# Fitting a nanobody to Endonuclease V

Picture a phenylalanine on a helix of archaeal Endonuclease V, offering its flat, oily ring to an approaching protein. Around it lie more helices and a rim of charged loops. This enzyme is our target, and our binder is a nanobody.

The target sequence: MNTSRLREEQLKLAEKVMTIDQFEQARYIAGCDQAYKDNNKIISVVVVMDSKTQKIVDRAESEQFCRTPYLSGYLFYREAPSVIEAFSKLNVKPDVLLVDANGILHPRRIGMASQLGLALDVPTIGIAKSLAFGKPREGKIELDKEIVAEEVITKEFANPLYVSPGHKVSLRTSIDIVKSLIMHPHKLPEPLHLAHRFAKKASKTKNKDESSDKEKEMDSYDGFSNMNPAS

The starting nanobody: QVQLQESGGGLVQAGGSLRLSCAASGSSSEFYLMGWYRQAPGKQRELVAHSFIKGNTRYADSVKGRFTISRDNAKNTVYLQMNSLKPEDTAVYYCNARQFDSPDGILEYWGQGTQVTVSS

Here is the predicted structure of the unmutated complex.
């Protein structure tokens, strides 16, 4: 993989990322997450919730061969094809997509949430569970002397979430949406929590033609999951 | 090389209808998103409608209820049925298509545009 070409593409695309609100309502909120299966497959799940009723109104998933190695700052190229496939199967149009990855909190201001928002032409918010870029300063995250994310504490005594705009959502609105979708006792906003749960469940499901049986409760691609916090 | 060819534009009186068509050639891969943008004189290009391969659609508010997007995936063709046309719909309409190509990422293609003119 030639990261010089990908870096140049990201720098060009970053100019198209918008961190101002470009949507009429925040009613249908989707979350997406990935899991790895059999050391060579990626599963993406997208869950759409109606924020007024707090119910799932759509769900889709995909399973693809994972061809691209993990490289920090280039997560989009590894994970986006499966996310795009899952998203394209939705019947309910999301107003905003929550992504378990960074938005503009990224060396080139185009983390997976931002780049995915451009690719789908959908407002996106990046939510990361660990801090890979930038420096915390009074609950905000500074990168190159610019505030690009904010800490959100959603569970007592837990590490914060790191919320950054993806595309077509301002930082303030990103925080408001995330906070509005936290449902105790879950750390993640509910659409992401559900996407994570369904992705993990799907990664443990054996193919139909395998008559395995006994227990096969084995860990999924935890190595990939542990390498997935930066985008 | 992928090429997008629009057709179906023209001159129509207000209240009339047009059907735009855009056929993609030169790719063996599916386009996960096909759609239409428009640009009026002195304005920026704006989304009109998108269609994902499995039927999820999005419309600009200014065209909801009047325009309908549809796809024929076997022909890599997207259509825009434009009803109840208004002078404000006058613009060049551009076809847009997107596909992914690992490792190059997302590839975006544009047609040359077709003029739609709505007279009062």
């Amino acid at each position: 993989m030639n990261t010089s070409r990908l870096r140049e593409e990201q720098l060009k695309l970053a100019e198209k990322v918008m961190t101002i609100d470009q949507f009429e309502q925040a009613r249908y909120i989707a979350g997406c997450d990935q899991a790895y299966k059999d050391n060579n497959k990626i599963i993406s799940v997208v869950v759409v919730m109606d924020s007024k009723t707090q119910k799932i109104v759509d769900r889709a998933e995909s399973e693809q061969f994972c061809r691209t190695p993990y490289l920090s700052g280039y997560l989009f190229y590894r994970e986006a094809p499966s996310v795009i496939e899952a998203f394209s199967k939705l019947n309910v149009k999301p107003d905003v997509l929550l992504v378990d990855a960074n938005g503009i909190l990224h060396p080139r201001r185009i983390g997976m949430a931002s780049q995915l928002g451009l690719a789908l032409d959908v407002p996106t918010i990046g939510i990361a569970k660990s801090l890979a870029f930038g420096k915390p300063r009074e609950g905000k995250i500074e990168l190159d002397k610019e505030i690009v994310a904010e800490e959100v504490i959603t569970k007592e005594f837990a590490n914060p979430l790191y919320v950054s705009p993806g595309h077509k959502v301002s930082l303030r609105t990103s925080i408001d949406i995330v906070k509005s979708l936290i449902m105790h006792p879950h750390k993640l906003p509910e659409p992401l929590h559900l996407a994570h749960r369904f992705a993990k469940k799907a990664s443990k499901t054996k193919n139909k033609d395998e008559s395995s049986d006994k227990e096969k409760e084995m860990d999924s691609y935890d190595g990939f999951s542990n390498m997935n916090p930066a985008s | 090389q992928v090429q997008l060819q629009e057709s179906g534009g023209g001159l129509v009186q207000a209240g009339g209808s047009l059907r735009l068509s855009c056929a993609a050639s030169g790719s063996s891969s599916e386009f996960y998103l096909m759609g239409w943008y428009r640009q009026a004189p002195g304005k920026q290009r704006e989304l009109v409608a998108h269609s994902f391969i499995k039927g999820n659609t999005r419309y600009a508010d200014s065209v909801k209820g009047r325009f309908t997007i549809s796809r024929d995936n076997a022909k890599n063709t997207v259509y825009l049925q434009m009803n109840s046309l208004k002078p404000e719909d006058t613009a060049v309409y551009y076809c847009n298509a997107r596909q992914f190509d690992s490792p190059d990422g997302i590839l975006e293609y544009w047609g040359q545009g077709t003029q739609v003119t709505v007279s009062s």

We infer binding from computed structures throughout, and nothing is measured. Numbering runs sequentially along each chain, with no antibody scheme.

At the outset, the binder's CDR3 touches our phenylalanine, target F76, its CDR1 meets target I84, and its CDR2 lies along target F87 to K93. Each trial edits the binder and is compared with the baseline, the best design so far.

## 1. K54→G

Our first predicted verdict, on K54→G, is that binding worsens greatly. This CDR2 lysine rests against target S88 and K89, whereas the glycine variant has no reliable placement. Glycine may both remove packing and loosen the loop. We keep the baseline.

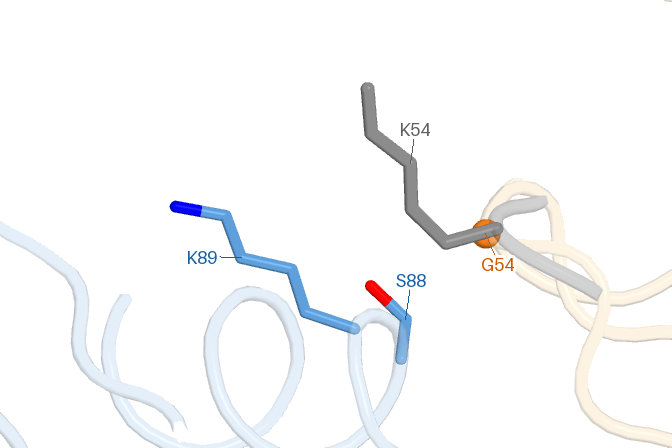
K54→G is overlaid on the earlier pose, with the old side chain gray, the new residue orange, and target S88 and K89 blue. Dashes in these pictures mark polar contacts in a single prediction; the text follows the consensus of the predictions, so the two can differ.

## 2. S102→P

Here we consider S102→P in CDR3, and predicted binding holds about level. Serine hydrogen-bonds to target T68; proline, lacking a hydroxyl, only grazes it. Meanwhile binder F100 gains contact with target F76, perhaps in compensation. Serine stays.

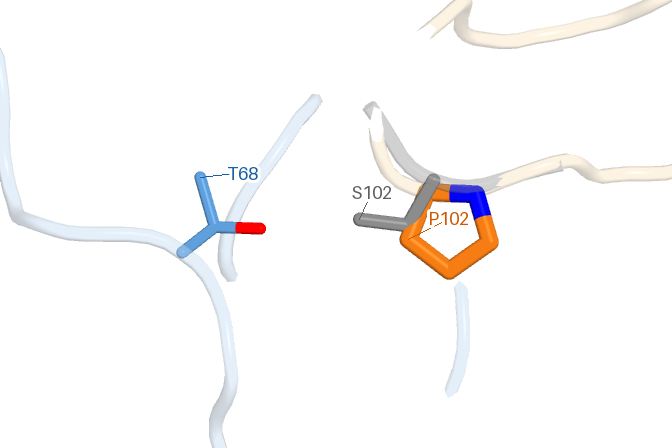
S102→P is shown beside target T68.

## 3. D104→Y

Seemingly, the D104→Y variant has far higher predicted affinity than the baseline. This CDR3 position trades a salt bridge with target R5 for packing against that same arginine, and binder F100 picks up target F76.

Why might that help? Water competes with an exposed salt bridge, while an aromatic ring can cover arginine's long chain and flat tip. This becomes our baseline.

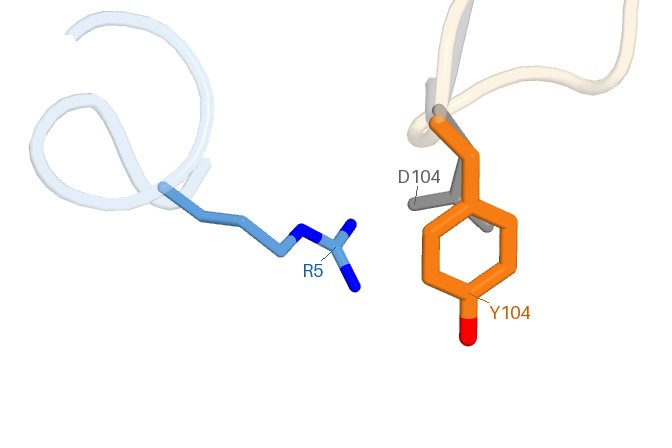
D104→Y is shown with target R5.

## 4. Y104→D/I106→W

What Y104→D/I106→W does to predicted binding is reduce it sharply. Aspartate swaps the packing on target R5 for a hydrogen bond involving backbone. Tryptophan, also in CDR3, keeps isoleucine's contacts with target F76 and A119 and adds L13 and L118. Binder E108 gains a salt bridge with target K16.

Despite those additions, we discard the pair. Undoing the previous gain could explain the loss, so we cannot judge tryptophan separately.

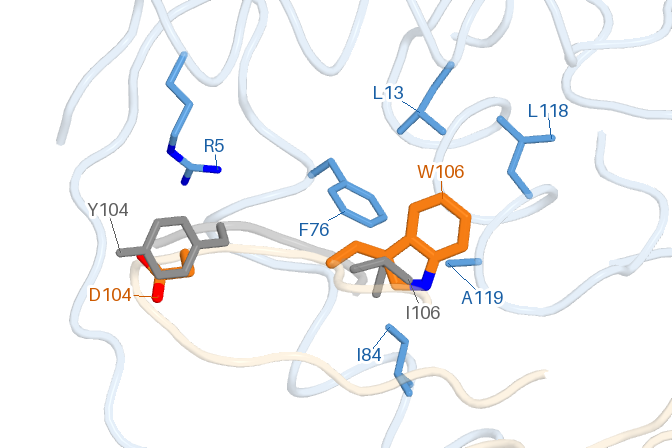
Y104→D/I106→W is shown among target R5, L13, F76, L118 and A119.

## 5. R98→N

It would seem that R98→N leaves predicted affinity far lower. This CDR3 arginine hydrogen-bonds to the backbone of target L118 and A119. With asparagine, the binder's position becomes uncertain, probably because the shorter side chain cannot reach those carbonyls. Arginine stays.

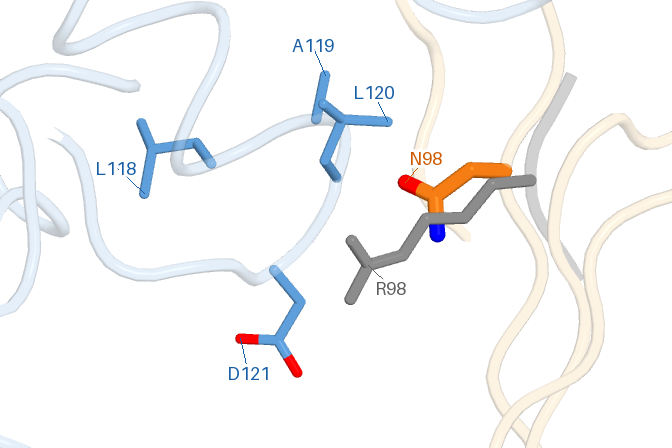
R98→N is shown near target L118 and A119.

## 6. K54→D/Y104→D

Under K54→D/Y104→D, modelled binding is worse, and the binder shifts. Its position 54 gives up packing on target K89 and hydrogen-bonds to S88, but sits near the like-charged target E85. Position 104 leaves target R5 and merely brushes a patch including F76 and Y77.

Binder Y37 gains a hydrogen bond to target D121, while binder H50 loses that residue and F52 trades target F87 for I84. Charge repulsion and the missing ring may both contribute. Neither replacement is kept.

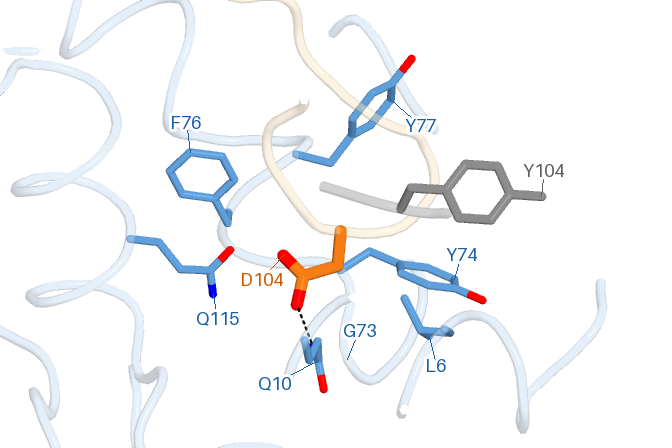
Y104→D is shown near target Y74, F76 and Y77, with the old binder overlaid on the new pose.

## 7. K54→W/R58→E

The computed verdict on K54→W/R58→E is much weaker binding. Originally, these CDR2 residues pack on target K89 and K93, and the arginine hydrogen-bonds to the backbone of target D121. Now the binder docks elsewhere, with tryptophan against target M49, L181 and their neighbours, and glutamate paired with target K179.

The move suggests that the original fit is disrupted, though we cannot say by which replacement. The baseline stands.

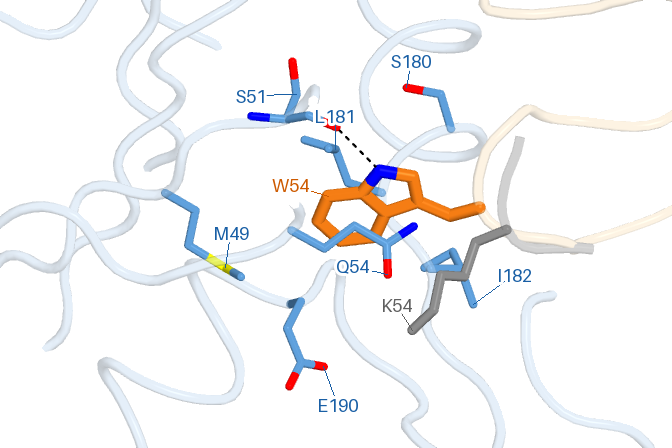
K54→W is shown near target M49, S51 and L181, with the old binder overlaid on the new pose.

## 8. S102→P

We return to S102→P, now alongside binder Y104, and predicted binding worsens. Serine only skims target T68 here, and proline makes no consistent contact. So small a difference hardly explains the result. Perhaps proline's rigidity suits the loop less once it carries tyrosine. We retain serine.

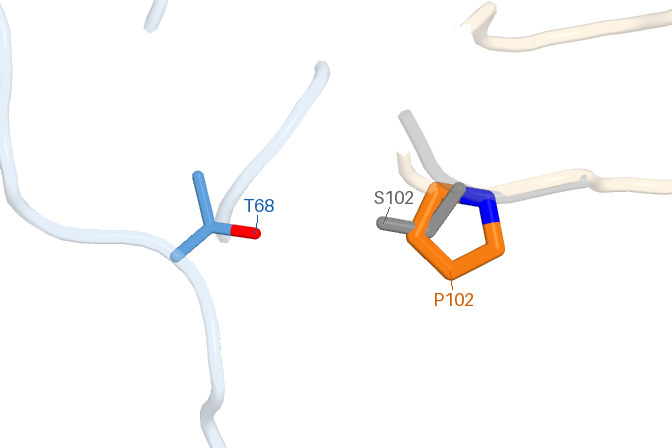
S102→P is shown near target T68.

## 9. L33→H

For L33→H, expected affinity is far below the baseline's. This CDR1 leucine only brushes target A119, yet the histidine variant finds no convincing pose. The contacts offer little explanation, although leucine may support the binder's own loops. It stays.

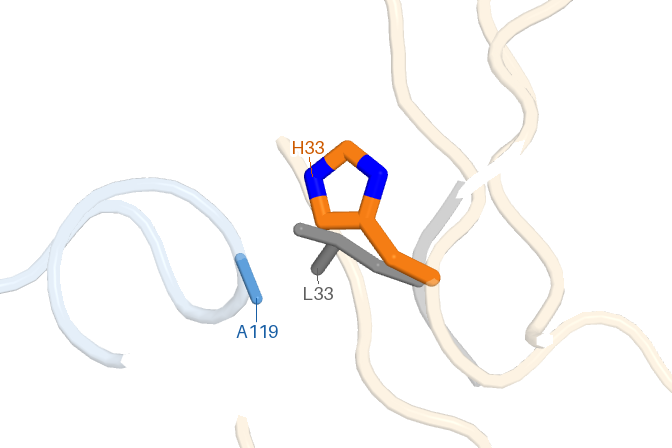
L33→H is shown beside target A119.

## 10. E30→K/I106→V

What E30→K/I106→V does to predicted binding is improve it. Position 30, in CDR1, has no lasting target contact with either charge. The smaller valine keeps target F76 but loses A119, and binder R58 stops packing on target K93.

These contacts do not explain the gain, and neither replacement can take sole credit. Both enter the baseline.

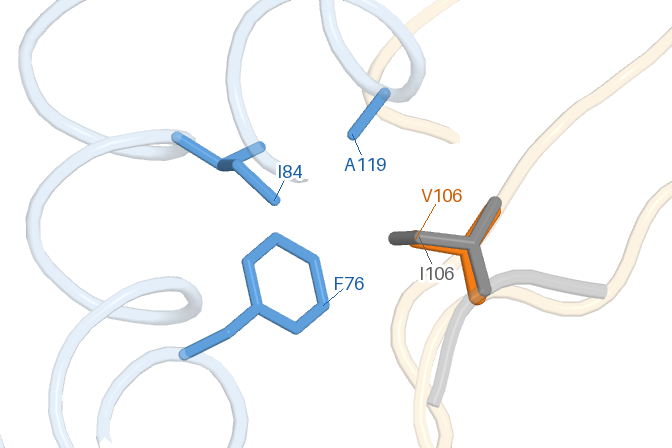
I106→V is shown with target F76, I84 and A119.

## 11. K54→R

It appears that K54→R leaves computed affinity lower. In this baseline, lysine packs on target K89 and shares a backbone-to-backbone hydrogen bond with target S88. Arginine packs on both and forms a salt bridge with target E85, but loses the backbone bond and brings its charge close to K89. The bridge apparently cannot repay those costs, so lysine stays.

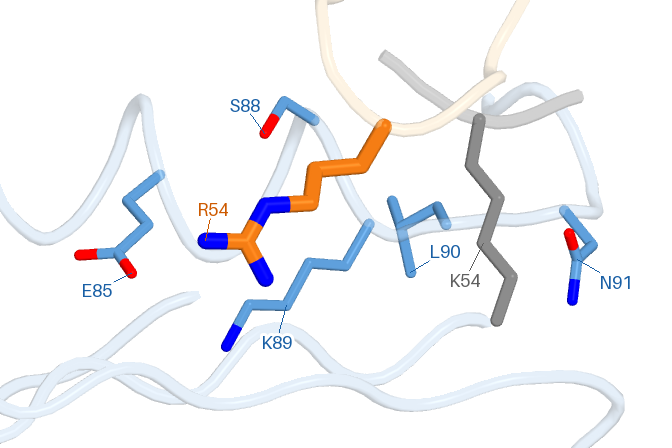
K54→R is shown with target E85, S88 and K89.

## 12. I53→N/K54→W

Under I53→N/K54→W, predicted binding is far worse. The original CDR2 pair lies against target S88 and K89, while the variant cannot be placed with confidence. Tryptophan again accompanies a large loss, making its bulk a suspect, but it is never tested alone. We keep the baseline.

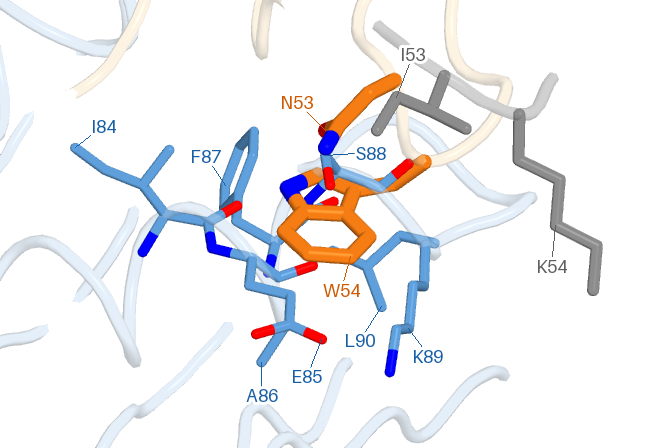
I53→N/K54→W is overlaid on the earlier pose, near target S88 and K89.

## 13. R58→D

For R58→D, the modelled verdict is greatly weakened binding. Arginine now only lightly touches target K93, D121 and V122, yet aspartate leaves no dependable pose. A negative charge near target D121 may be unwelcome, which would also fit the glutamate in trial 7. Arginine remains.

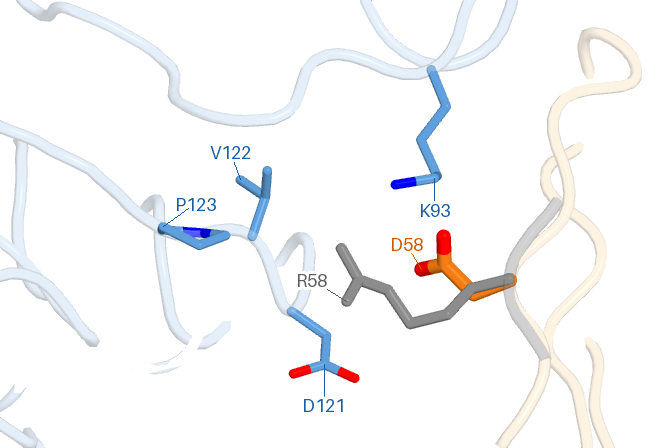
R58→D is overlaid on the earlier pose, beside target K93, D121 and V122.

## 14. I53→Q

Next we examine I53→Q, and predicted binding improves. Isoleucine simply packs on target S88. Glutamine preserves that packing and adds hydrogen bonds to it, both through its side chain and from backbone to backbone. Binder G55 gains a backbone hydrogen bond to target N91, and binder R58 regains packing on target K93, although binder V106 loses target F76.

A long, polar side chain plausibly helps seat CDR2 along this edge. We carry it forward.

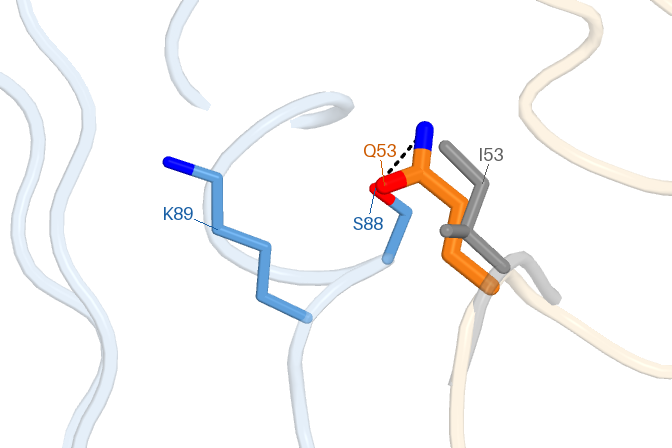
I53→Q is shown with target S88 and K89.

## 15. N56→S

Seemingly, N56→S has lower predicted affinity than the baseline. Both CDR2 residues make a backbone hydrogen bond with target L90, but only asparagine packs on L90 and K93. The backbone bonds from binder Q53 to target S88 and binder G55 to target N91 also disappear, suggesting that asparagine braces its neighbours. We keep it.

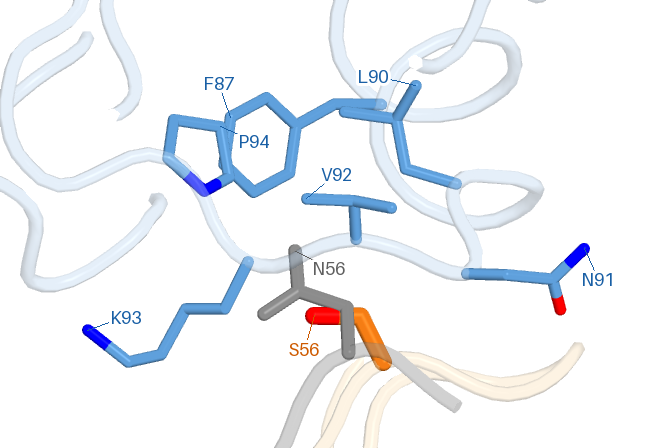
N56→S is shown with target L90, N91 and K93.

## What this target wants

The best design comes from trial 14 and carries E30→K/I53→Q/D104→Y/I106→V. It is predicted to bind far better than the start, with a confidently modelled interface.

Its sequence: QVQLQESGGGLVQAGGSLRLSCAASGSSSKFYLMGWYRQAPGKQRELVAHSFQKGNTRYADSVKGRFTISRDNAKNTVYLQMNSLKPEDTAVYYCNARQFDSPYGVLEYWGQGTQVTVSS

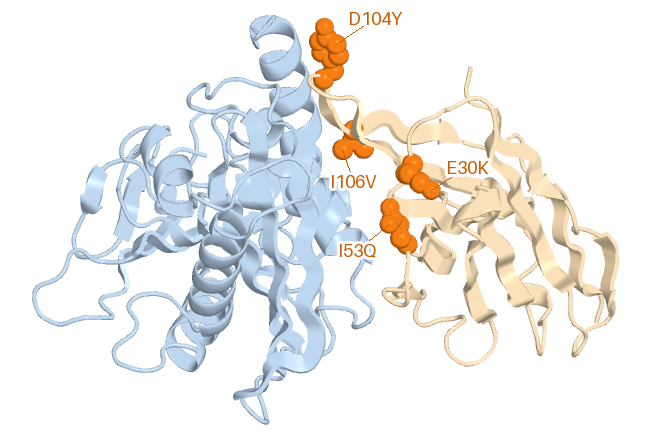
The final complex shows the target in pale blue and the binder in pale orange, with changed side chains as orange spheres.

The predictions favor an aromatic ring at binder position 104 against target R5, and arginine at 98 reaching the backbone of target L118 and A119. Binder Y32, F52 and F100, never varied, cover the hydrophobic surface that includes target F76, I84, F87 and L120.

Along target S88 to K93, they favor a hydrogen-bonded CDR2, with glutamine at 53, lysine at 54 and asparagine at 56. Arginine suits binder position 58, where it ends up forming a salt bridge with target D121. Binder K30 and V106 are supported only as a pair.

They argue against shortening binder residues 54, 56 or 98, or placing an acid at 58, histidine at 33, or proline at 102 alongside Y104. A salt bridge alone is a poor guide here: at both 54 and 104, the predictions prefer the residue that goes without one.